# Edits to a minibinder against an IraD/Gp25-like protein

The target is a bacterial IraD/Gp25-like domain-containing protein.

Target sequence: MSGNESFLGTGFSFPISVDNTGNIAQSRYENSIADSIHIILSTSRGERVMRPDFGCNLNDLVFAPNNARTLALAKHYVEEALTRWEHRIVLQDVSVQSDPDRENQINVKIRYLVRSVNTYFNMVYPFYLERGELDTQSQLG

Starting binder sequence: DILFEILDKIEDTNAQLARAFKELKEARESGGDSKRIKELEKEIEELDISLHKLLRQYKKEYDAQ

In silico complex, binder last:
């Protein structure tokens, strides 16, 4: 019942044991790592003054067209940043796809192993594209 | 600025985590003392808790801009 795992531990008053199932047990490590990934990916390396090497070049793509080349660059930038700055994981796969319903959104799907608990996790990081400073996308659309 | 101060602390904590994790890996691979391994695991847990607080503080301040 892969599609129904969300109701096994969501909001119920049942006792929930921590194990390596990943869907029911939420640990401080899982939340901390997810927060770290969000900070790394959302922090632009384009800051010119104080922290030029922390963060991710993903934000350089904000004005790029939503096409296969942009998706490939996004994948590369995410892999580079997480390998550099998140040592608590072994990165398994980064998959980048355009959102089927939102033409200005790409979805970065990240699969990783948390070394300290030897448990696999997935997260999706949405990244929003902008059409430029004059916002001509809605007129051409 | 407060965002740069928090980020500096995040960077320091990540550096300590990277060193502790490397030492833990080396200890496990050399058949190391289980007491040493437990000490490193505790240190990593404490650093992770600290990092979690810093990341949430950073996001709160970042979103307030």
């Amino acid at each position: 019942m892969s599609g129904n795992e969300s109701f096994l531990g969501t909001g119920f008053s049942f006792p929930i044991s921590v194990d390596n199932t990943g869907n029911i047990a939420q640990s401080r490590y899982e939340n901390s790592i997810a927060d770290s990934i969000h900070i790394i990916l959302s922090t632009s390396r384009g800051e010119r003054v104080m922290r030029p090497d922390f963060g991710c070049n993903l934000n350089d793509l904000v004005f790029a067209p939503n096409n296969a080349r942009t998706l490939a660059l996004a994948k590369h930038y995410v892999e580079e940043a997480l390998t550099r700055w998140e040592h608590r994981i072994v990165l398994q796969d980064v998959s980048v796809q355009s959102d089927p319903d939102r033409e200005n959104q790409i979805n970065v799907k990240i699969r990783y192993l948390v070394r300290s608990v030897n448990t696999y996790f997935n997260m999706v990081y949405p990244f929003y594209l902008e059409r430029g400073e004059l916002d001509t996308q809605s007129q051409l659309g | 600025d407060i965002l740069f101060e928090i980020l500096d602390k995040i960077e320091d904590t990540n550096a300590q985590l990277a060193r502790a994790f490397k030492e833990l890996k080396e200890a496990r691979e050399s058949g190391g003392d289980s007491k040493r391994i437990k000490e490193l695991e505790k240190e990593i847990e404490e650093l992770d808790i600290s990092l979690h607080k810093l990341l949430r503080q950073y996001k709160k301040e970042y979103d307030a801009q």

All structures and binding outcomes here are computed, and none comes from an experiment.

## The face of binder helix 2

Relative to the starting design, which is the first reference, Leu55 to Arg is predicted to disfavor complex formation. Binder Leu55 rests against target Ser36 and Ile39, whereas the arginine design has no reliable placement. A long, charged side chain probably suits this partly hydrophobic surface poorly.

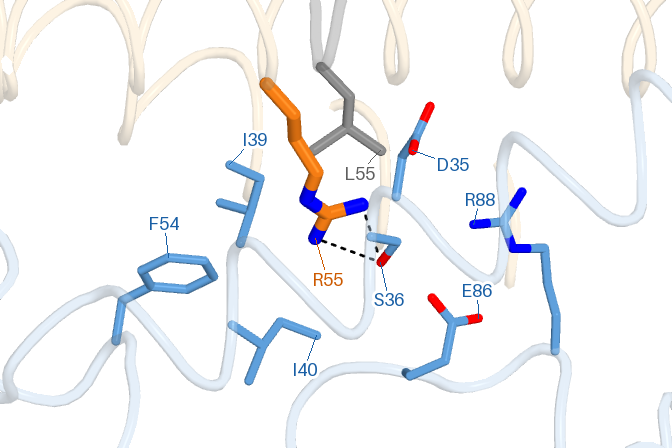
Leu55 to Arg near target Ser36, Ile39, Ile40 and Phe54, with the old side chain gray, the new one orange and target residues blue. Dashes in these pictures mark polar contacts in a single prediction; the discussion ignores those that don't recur across predictions.

The design carrying Tyr58 to Gly underperforms the reference in predicted binding. Binder Tyr58 only grazes target Thr43, so lost contact explains little, and the new pose is uncertain. Glycine removes the whole side chain and may also destabilize the helix.

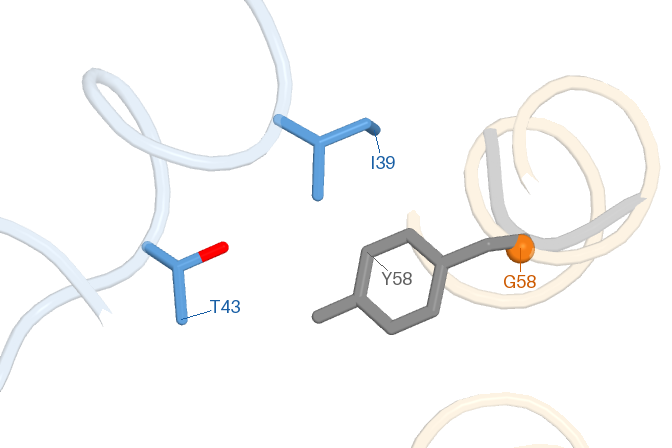
Tyr58 to Gly, overlaid on the earlier pose, near target Ile39 and Thr43.

With Arg56 to Asn and Lys59 to Val, the complex is expected to form less readily. In the reference, binder Arg56 brushes target Asp35, and Lys59 lies against target Ile39. The shorter replacements may not reach these partners, but the design cannot be placed with confidence and the two effects cannot be separated.

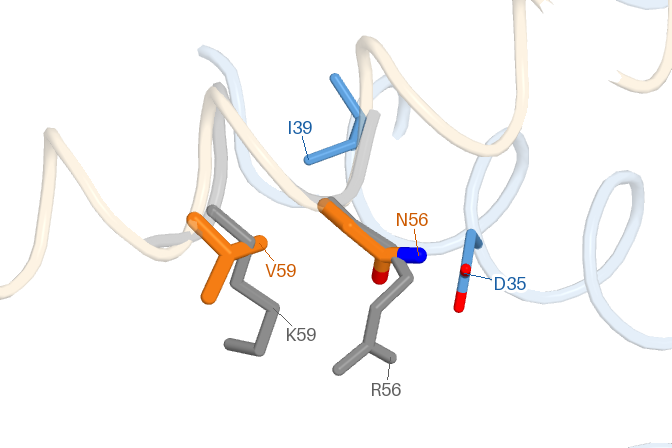
Arg56 to Asn and Lys59 to Val, overlaid on the earlier pose, near target Asp35 and Ile39.

Asp8 to Lys, Glu45 to Lys and Asp48 to Glu together give a binder predicted to be looser than the reference. Binder Asp8 and Glu45 have no stable partners at this stage, while Asp48 touches target Tyr29, hydrogen-bonds to Ser32 and forms a salt bridge with Arg88. No dependable pose emerges. Lengthening Asp48 could upset that arrangement, although the charge reversals may also contribute.

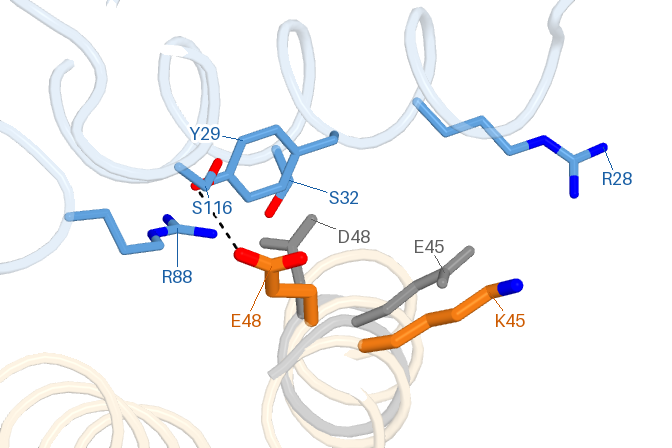
Asp48 to Glu and Glu45 to Lys near target Arg28, Tyr29, Ser32 and Arg88.

## Binder helix 1 and the surface around target Phe54

Compared with the reference, Phe4 to Tyr, Leu7 to Arg and Leu17 to Ile are predicted to strongly favor complex formation. Binder position 4 extends its contact from target Met50 to Arg51 and Pro52. Position 7 trades target Phe54 for Pro52, Trp85 and a salt bridge with Asp53, though it lies near the like-charged Arg84. Position 17 keeps target Arg88 and adds His87.

Elsewhere, binder Leu3 meets target Pro52, Ile10 meets Phe54, and Asn14 hydrogen-bonds to the Trp85 backbone. Broader engagement of helix 1 plausibly explains the gain, which cannot be assigned to one edit. This design becomes the reference.

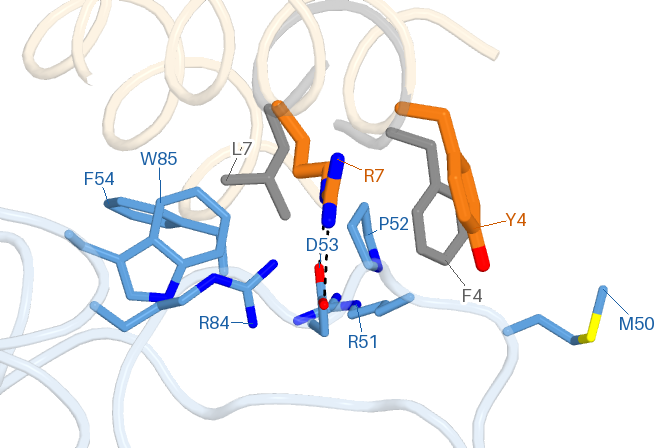
Leu7 to Arg and Phe4 to Tyr, with the old binder overlaid on the new pose, near target Met50, Pro52, Asp53 and Trp85.

The design with Arg7 to Gln and Leu55 to Phe outperforms the reference in modelled binding. Binder Gln7 replaces the salt bridge with hydrogen bonds to target Asp53 and the backbone of Asp53 and Phe54, and it brings no positive charge near Arg84. Binder Phe55 retains target Ser36, Ile39 and Phe54 and also reaches Ile40, suggesting that the ring fills this patch more fully.

Among other shifts, binder Glu11 gains contact with target Trp85, while Tyr62 loses target Arg51. Either edit could drive the improvement, and both are carried forward in the new reference.

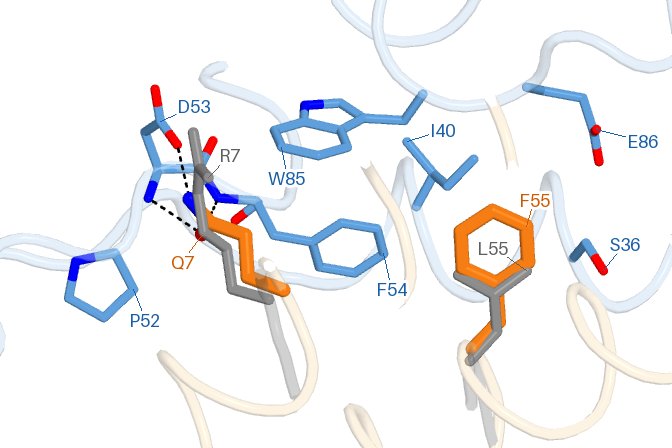
Arg7 to Gln and Leu55 to Phe near target Ser36, Ile40, Asp53, Phe54 and Trp85.

If the binder takes Asn14 to Lys, Phe21 to Gln and Ile44 to Gly, its complex is predicted to form far less readily. Binder Asn14 hydrogen-bonds to the backbone of target Trp85 and His87, Phe21 lies against Arg115 and Ser116, and Ile44 skims Ser116. The edited design has no well-defined position. Lost backbone bonding, the missing ring and a more flexible helix are all possible causes.

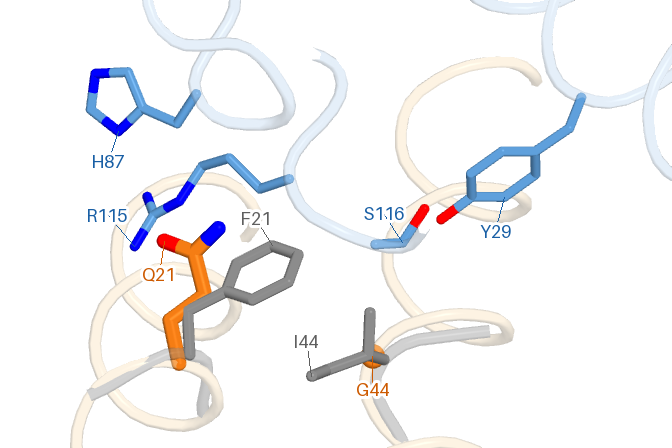
Phe21 to Gln and Ile44 to Gly, overlaid on the earlier pose, near target His87, Arg115 and Ser116.

Phe55 to Met alone yields a binder expected to be much looser than the reference. Binder Phe55 covers target Ser36, Ile39, Ile40 and Phe54, while the methionine design cannot be positioned reliably. Hydrophobicity alone therefore seems insufficient, and the shape of the rigid ring probably matters.

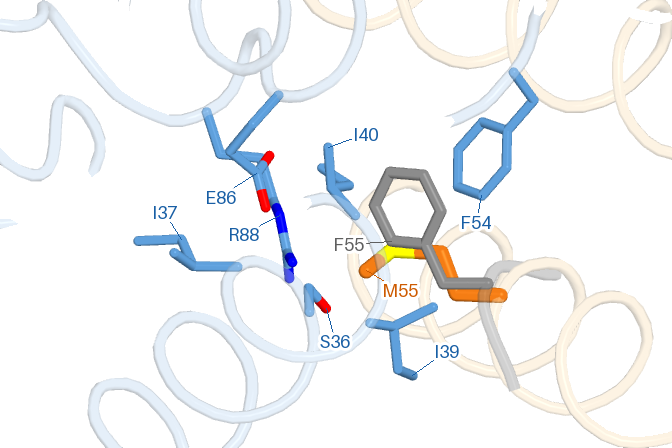
Phe55 to Met, overlaid on the earlier pose, near target Ser36, Ile39, Ile40 and Phe54.

## The target loops around His87 and Pro52

Against the reference, Glu11 to Gln is predicted to strongly disfavor complex formation. Binder Glu11 forms a salt bridge with target Arg84 and touches Trp85, and the edit leaves the pose unresolved. Because glutamine is nearly the same size, the lost negative charge is the likely cause.

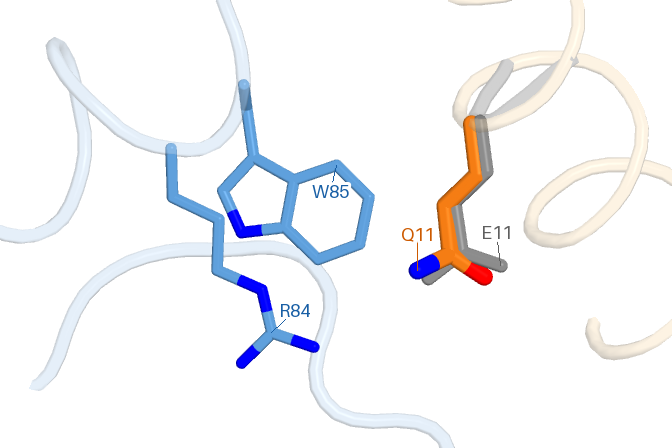
Glu11 to Gln, overlaid on the earlier pose, near target Arg84 and Trp85.

The binder carrying Ala18 to Asp surpasses the reference in predicted binding. Binder Ala18 has no persistent partner, but aspartate sits against target His87, hydrogen-bonds to it and forms a salt bridge with Arg115. A short acidic side chain appears to complement this basic site, outweighing the contact lost between binder Ile17 and target Arg88. This design is the new reference.

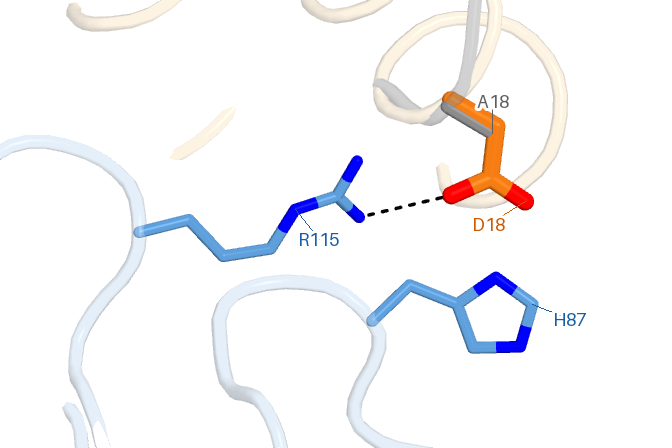
Ala18 to Asp near target His87 and Arg115.

With Gln7 to Asn, the complex is expected to form about as readily. The shorter amide loses side-on contact with target Asp53 but still touches Pro52 and Trp85 and hydrogen-bonds to the backbone of Asp53 and Phe54. Those preserved bonds may explain the tolerance. The reference keeps Gln7.

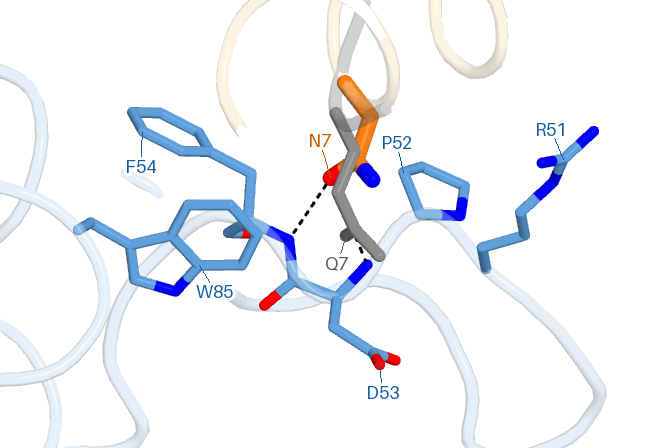
Gln7 to Asn near target Pro52, Asp53, Phe54 and Trp85.

Tyr4 to Phe with Lys59 to Asn makes the binder much looser than the reference in the prediction. Binder Tyr4 contacts target Met50 and Lys59 contacts target Ile39, but no trustworthy pose remains after the edits. As with valine earlier, a short residue at 59 may fail to cover Ile39, though the missing tyrosine hydroxyl could also matter.

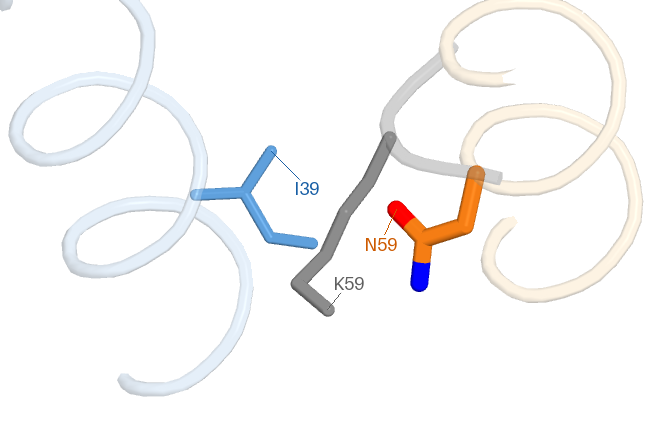
Lys59 to Asn near target Ile39.

Relative to the reference, Tyr4 to Phe, Gln7 to Leu and Phe55 to Arg are computed to disfavor complex formation by a large margin. Binder position 4 shifts from target Met50 to Pro52. Leu7 touches target Pro52 and Phe54, but its side chain cannot make the hydrogen bonds of glutamine.

Binder Arg55 keeps the contacts of phenylalanine, hydrogen-bonds to target Ser36 and the Trp85 backbone, and pairs with Glu86, yet lies close to the positive Arg88. Binder Ile10, Asn14 and His52 each lose an interaction. The new polar bonds may not repay the cost of burying a charge, although no edit is isolated.

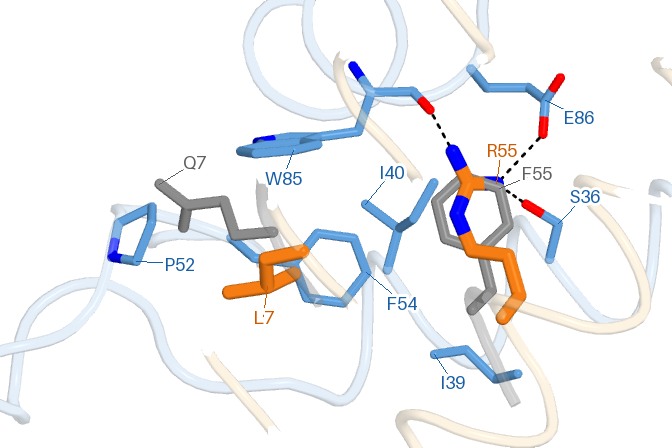
Phe55 to Arg and Gln7 to Leu near target Ile39, Pro52, Phe54, Trp85 and Glu86.

## The flanks of the interface

The design bearing Asp1 to Gly, Tyr58 to Val and Tyr62 to Arg falls far below the reference in predicted binding. Binder position 1 has no lasting contact either way. Tyr58 now spans target Thr43 and Phe54, whereas valine reaches only Phe54. Arg62 keeps target Thr43 but lacks the tyrosine's hydrogen bond to the Ser44 backbone. The salt bridge from binder Arg56 to target Asp35 also disappears. Together, the tyrosines probably help seat this end of helix 2.

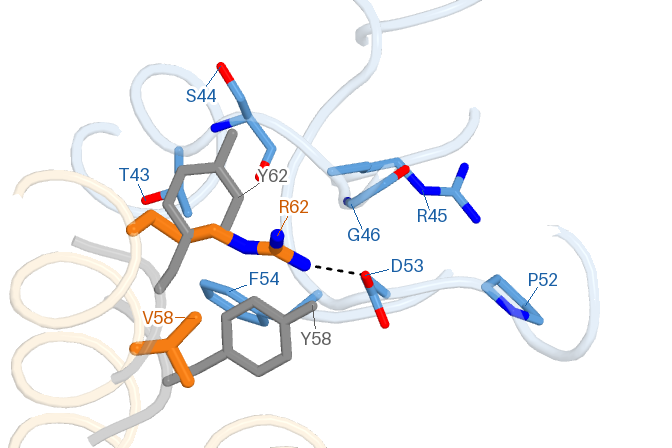
Tyr62 to Arg and Tyr58 to Val near target Thr43, Ser44 and Phe54.

If the binder undergoes Glu45 to Trp and Asp48 to Leu, its complex is expected to form much less readily. In the current reference, binder Glu45 pairs with target Arg28, and Asp48 pairs with Arg88 while touching Tyr29. The edited binder finds no definite placement. Neither hydrophobic replacement can form a salt bridge, which plausibly leaves these arginines without partners.

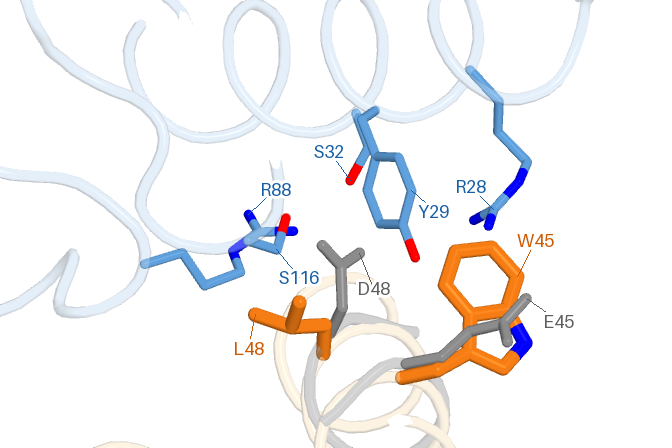
Asp48 to Leu and Glu45 to Trp, overlaid on the earlier pose, near target Arg28, Tyr29 and Arg88.

Ile49 to Leu and Tyr58 to Glu produce a binder modelled as far looser than the reference, with an uncertain pose. Binder Ile49 has no regular target contact, while glutamate at 58 puts a charge where a ring meets target Thr43 and Phe54. Together with the glycine and valine designs, this suggests a preference for a large aromatic residue, though an effect of Leu49 is not excluded.

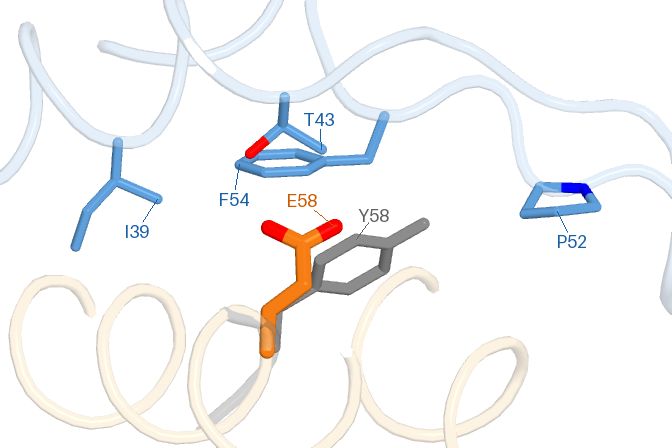
Tyr58 to Glu, overlaid on the earlier pose, near target Thr43 and Phe54.

## The surroundings of target Arg88

Asp1 to Ser, Ile17 to Leu and Gly32 to Ala are predicted to leave complex formation essentially unaffected. Binder positions 1 and 32 remain without steady partners, and position 17 moves from target His87 to Arg88. Binder Asn14, Asp48 and Arg56 each lose a polar interaction, so the contacts do not fully explain the even result. The reference is unchanged.

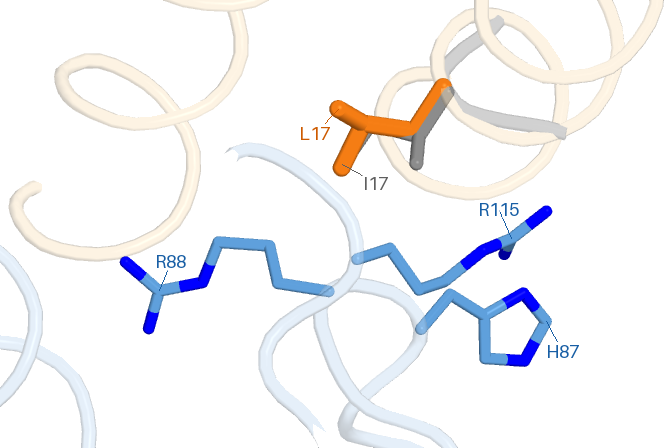
Ile17 to Leu near target His87, Arg88 and Arg115.

The design carrying Phe21 to Lys and His52 to Asn greatly underperforms the reference in computed binding. Binder Phe21 lies against target Arg115 and Ser116, whereas lysine makes only glancing contact with Arg88 and Arg115, which may repel it. Position 52 exchanges hydrogen bonds to target Ser32 and Asp35 for bonds to Ser36 and Arg88. Helix 1 contacts also rearrange, and Asn14 loses its bond to the target His87 backbone. Either edit may be responsible.

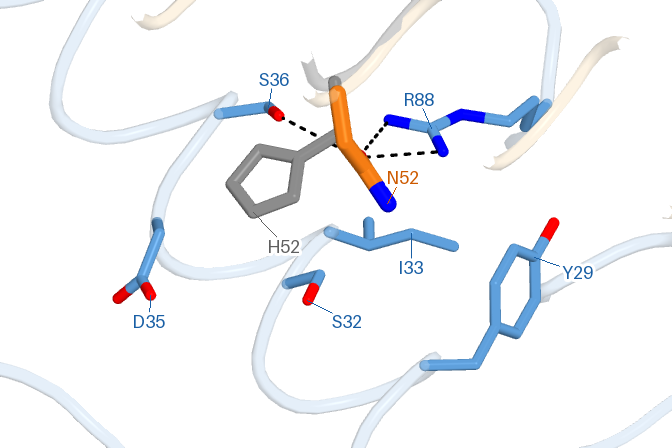
His52 to Asn near target Ser32, Asp35, Ser36 and Arg88.

With Asp48 to Trp alone, the complex is predicted to form far less readily. The reference aspartate fits against target Tyr29 and Arg88 and forms a salt bridge with the arginine, while the tryptophan design has no credible pose. Since glutamate and leucine also appear in poorer designs, this site probably favors both small size and negative charge.

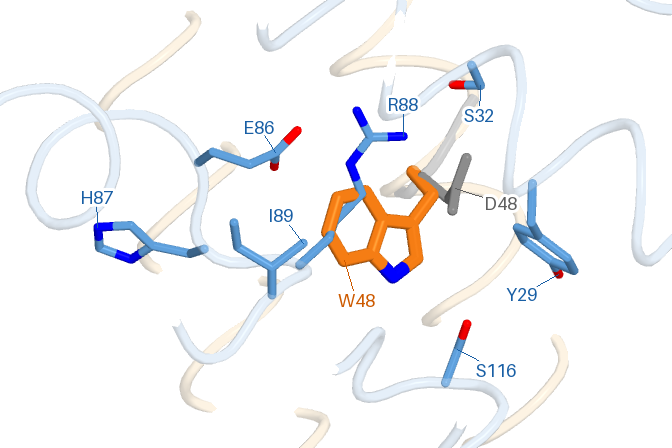
Asp48 to Trp, overlaid on the earlier pose, near target Tyr29, Ser32 and Arg88.

## The complete interface

The best design is the reference established by Ala18 to Asp. It also carries Phe4 to Tyr, Leu7 to Gln (by way of Arg), Leu17 to Ile and Leu55 to Phe. Its modelled interface is confident, and its predicted binding is far better than that of the start.

Final binder sequence: DILYEIQDKIEDTNAQIDRAFKELKEARESGGDSKRIKELEKEIEELDISLHKLFRQYKKEYDAQ

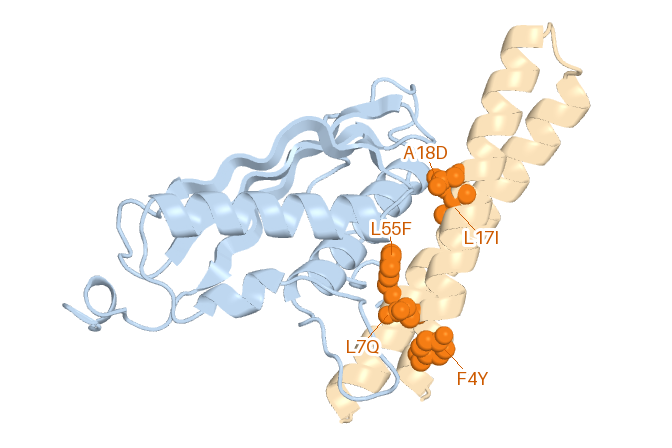
The final complex, with the target pale blue, the binder pale orange and side chains that differ from the start as orange spheres.

The predictions favor a hydrophobic center, with binder Phe55 over target Ile39, Ile40 and Phe54, and binder Ile10 against Phe54 and Trp85. Around it they favor acidic side chains facing target arginines: Asp48 at Arg88, Asp18 at Arg115 and His87, and Glu11 near Arg84, although the final model shows Glu11 touching only Trp85. Amides suit the target's loop backbone, with Gln or Asn at binder position 7 and Asn at 14.

Largely on the evidence of combined edits, they also favor aromatic residues at binder positions 21, 58 and 62 and keeping Tyr4, Glu45, His52, Arg56 and Lys59. Position 17 appears to accept Ile or Leu. The changes to avoid, by these predictions, are Arg or Met at 55, larger residues at 48, loss of the charge at 11 and removal of the ring at 58.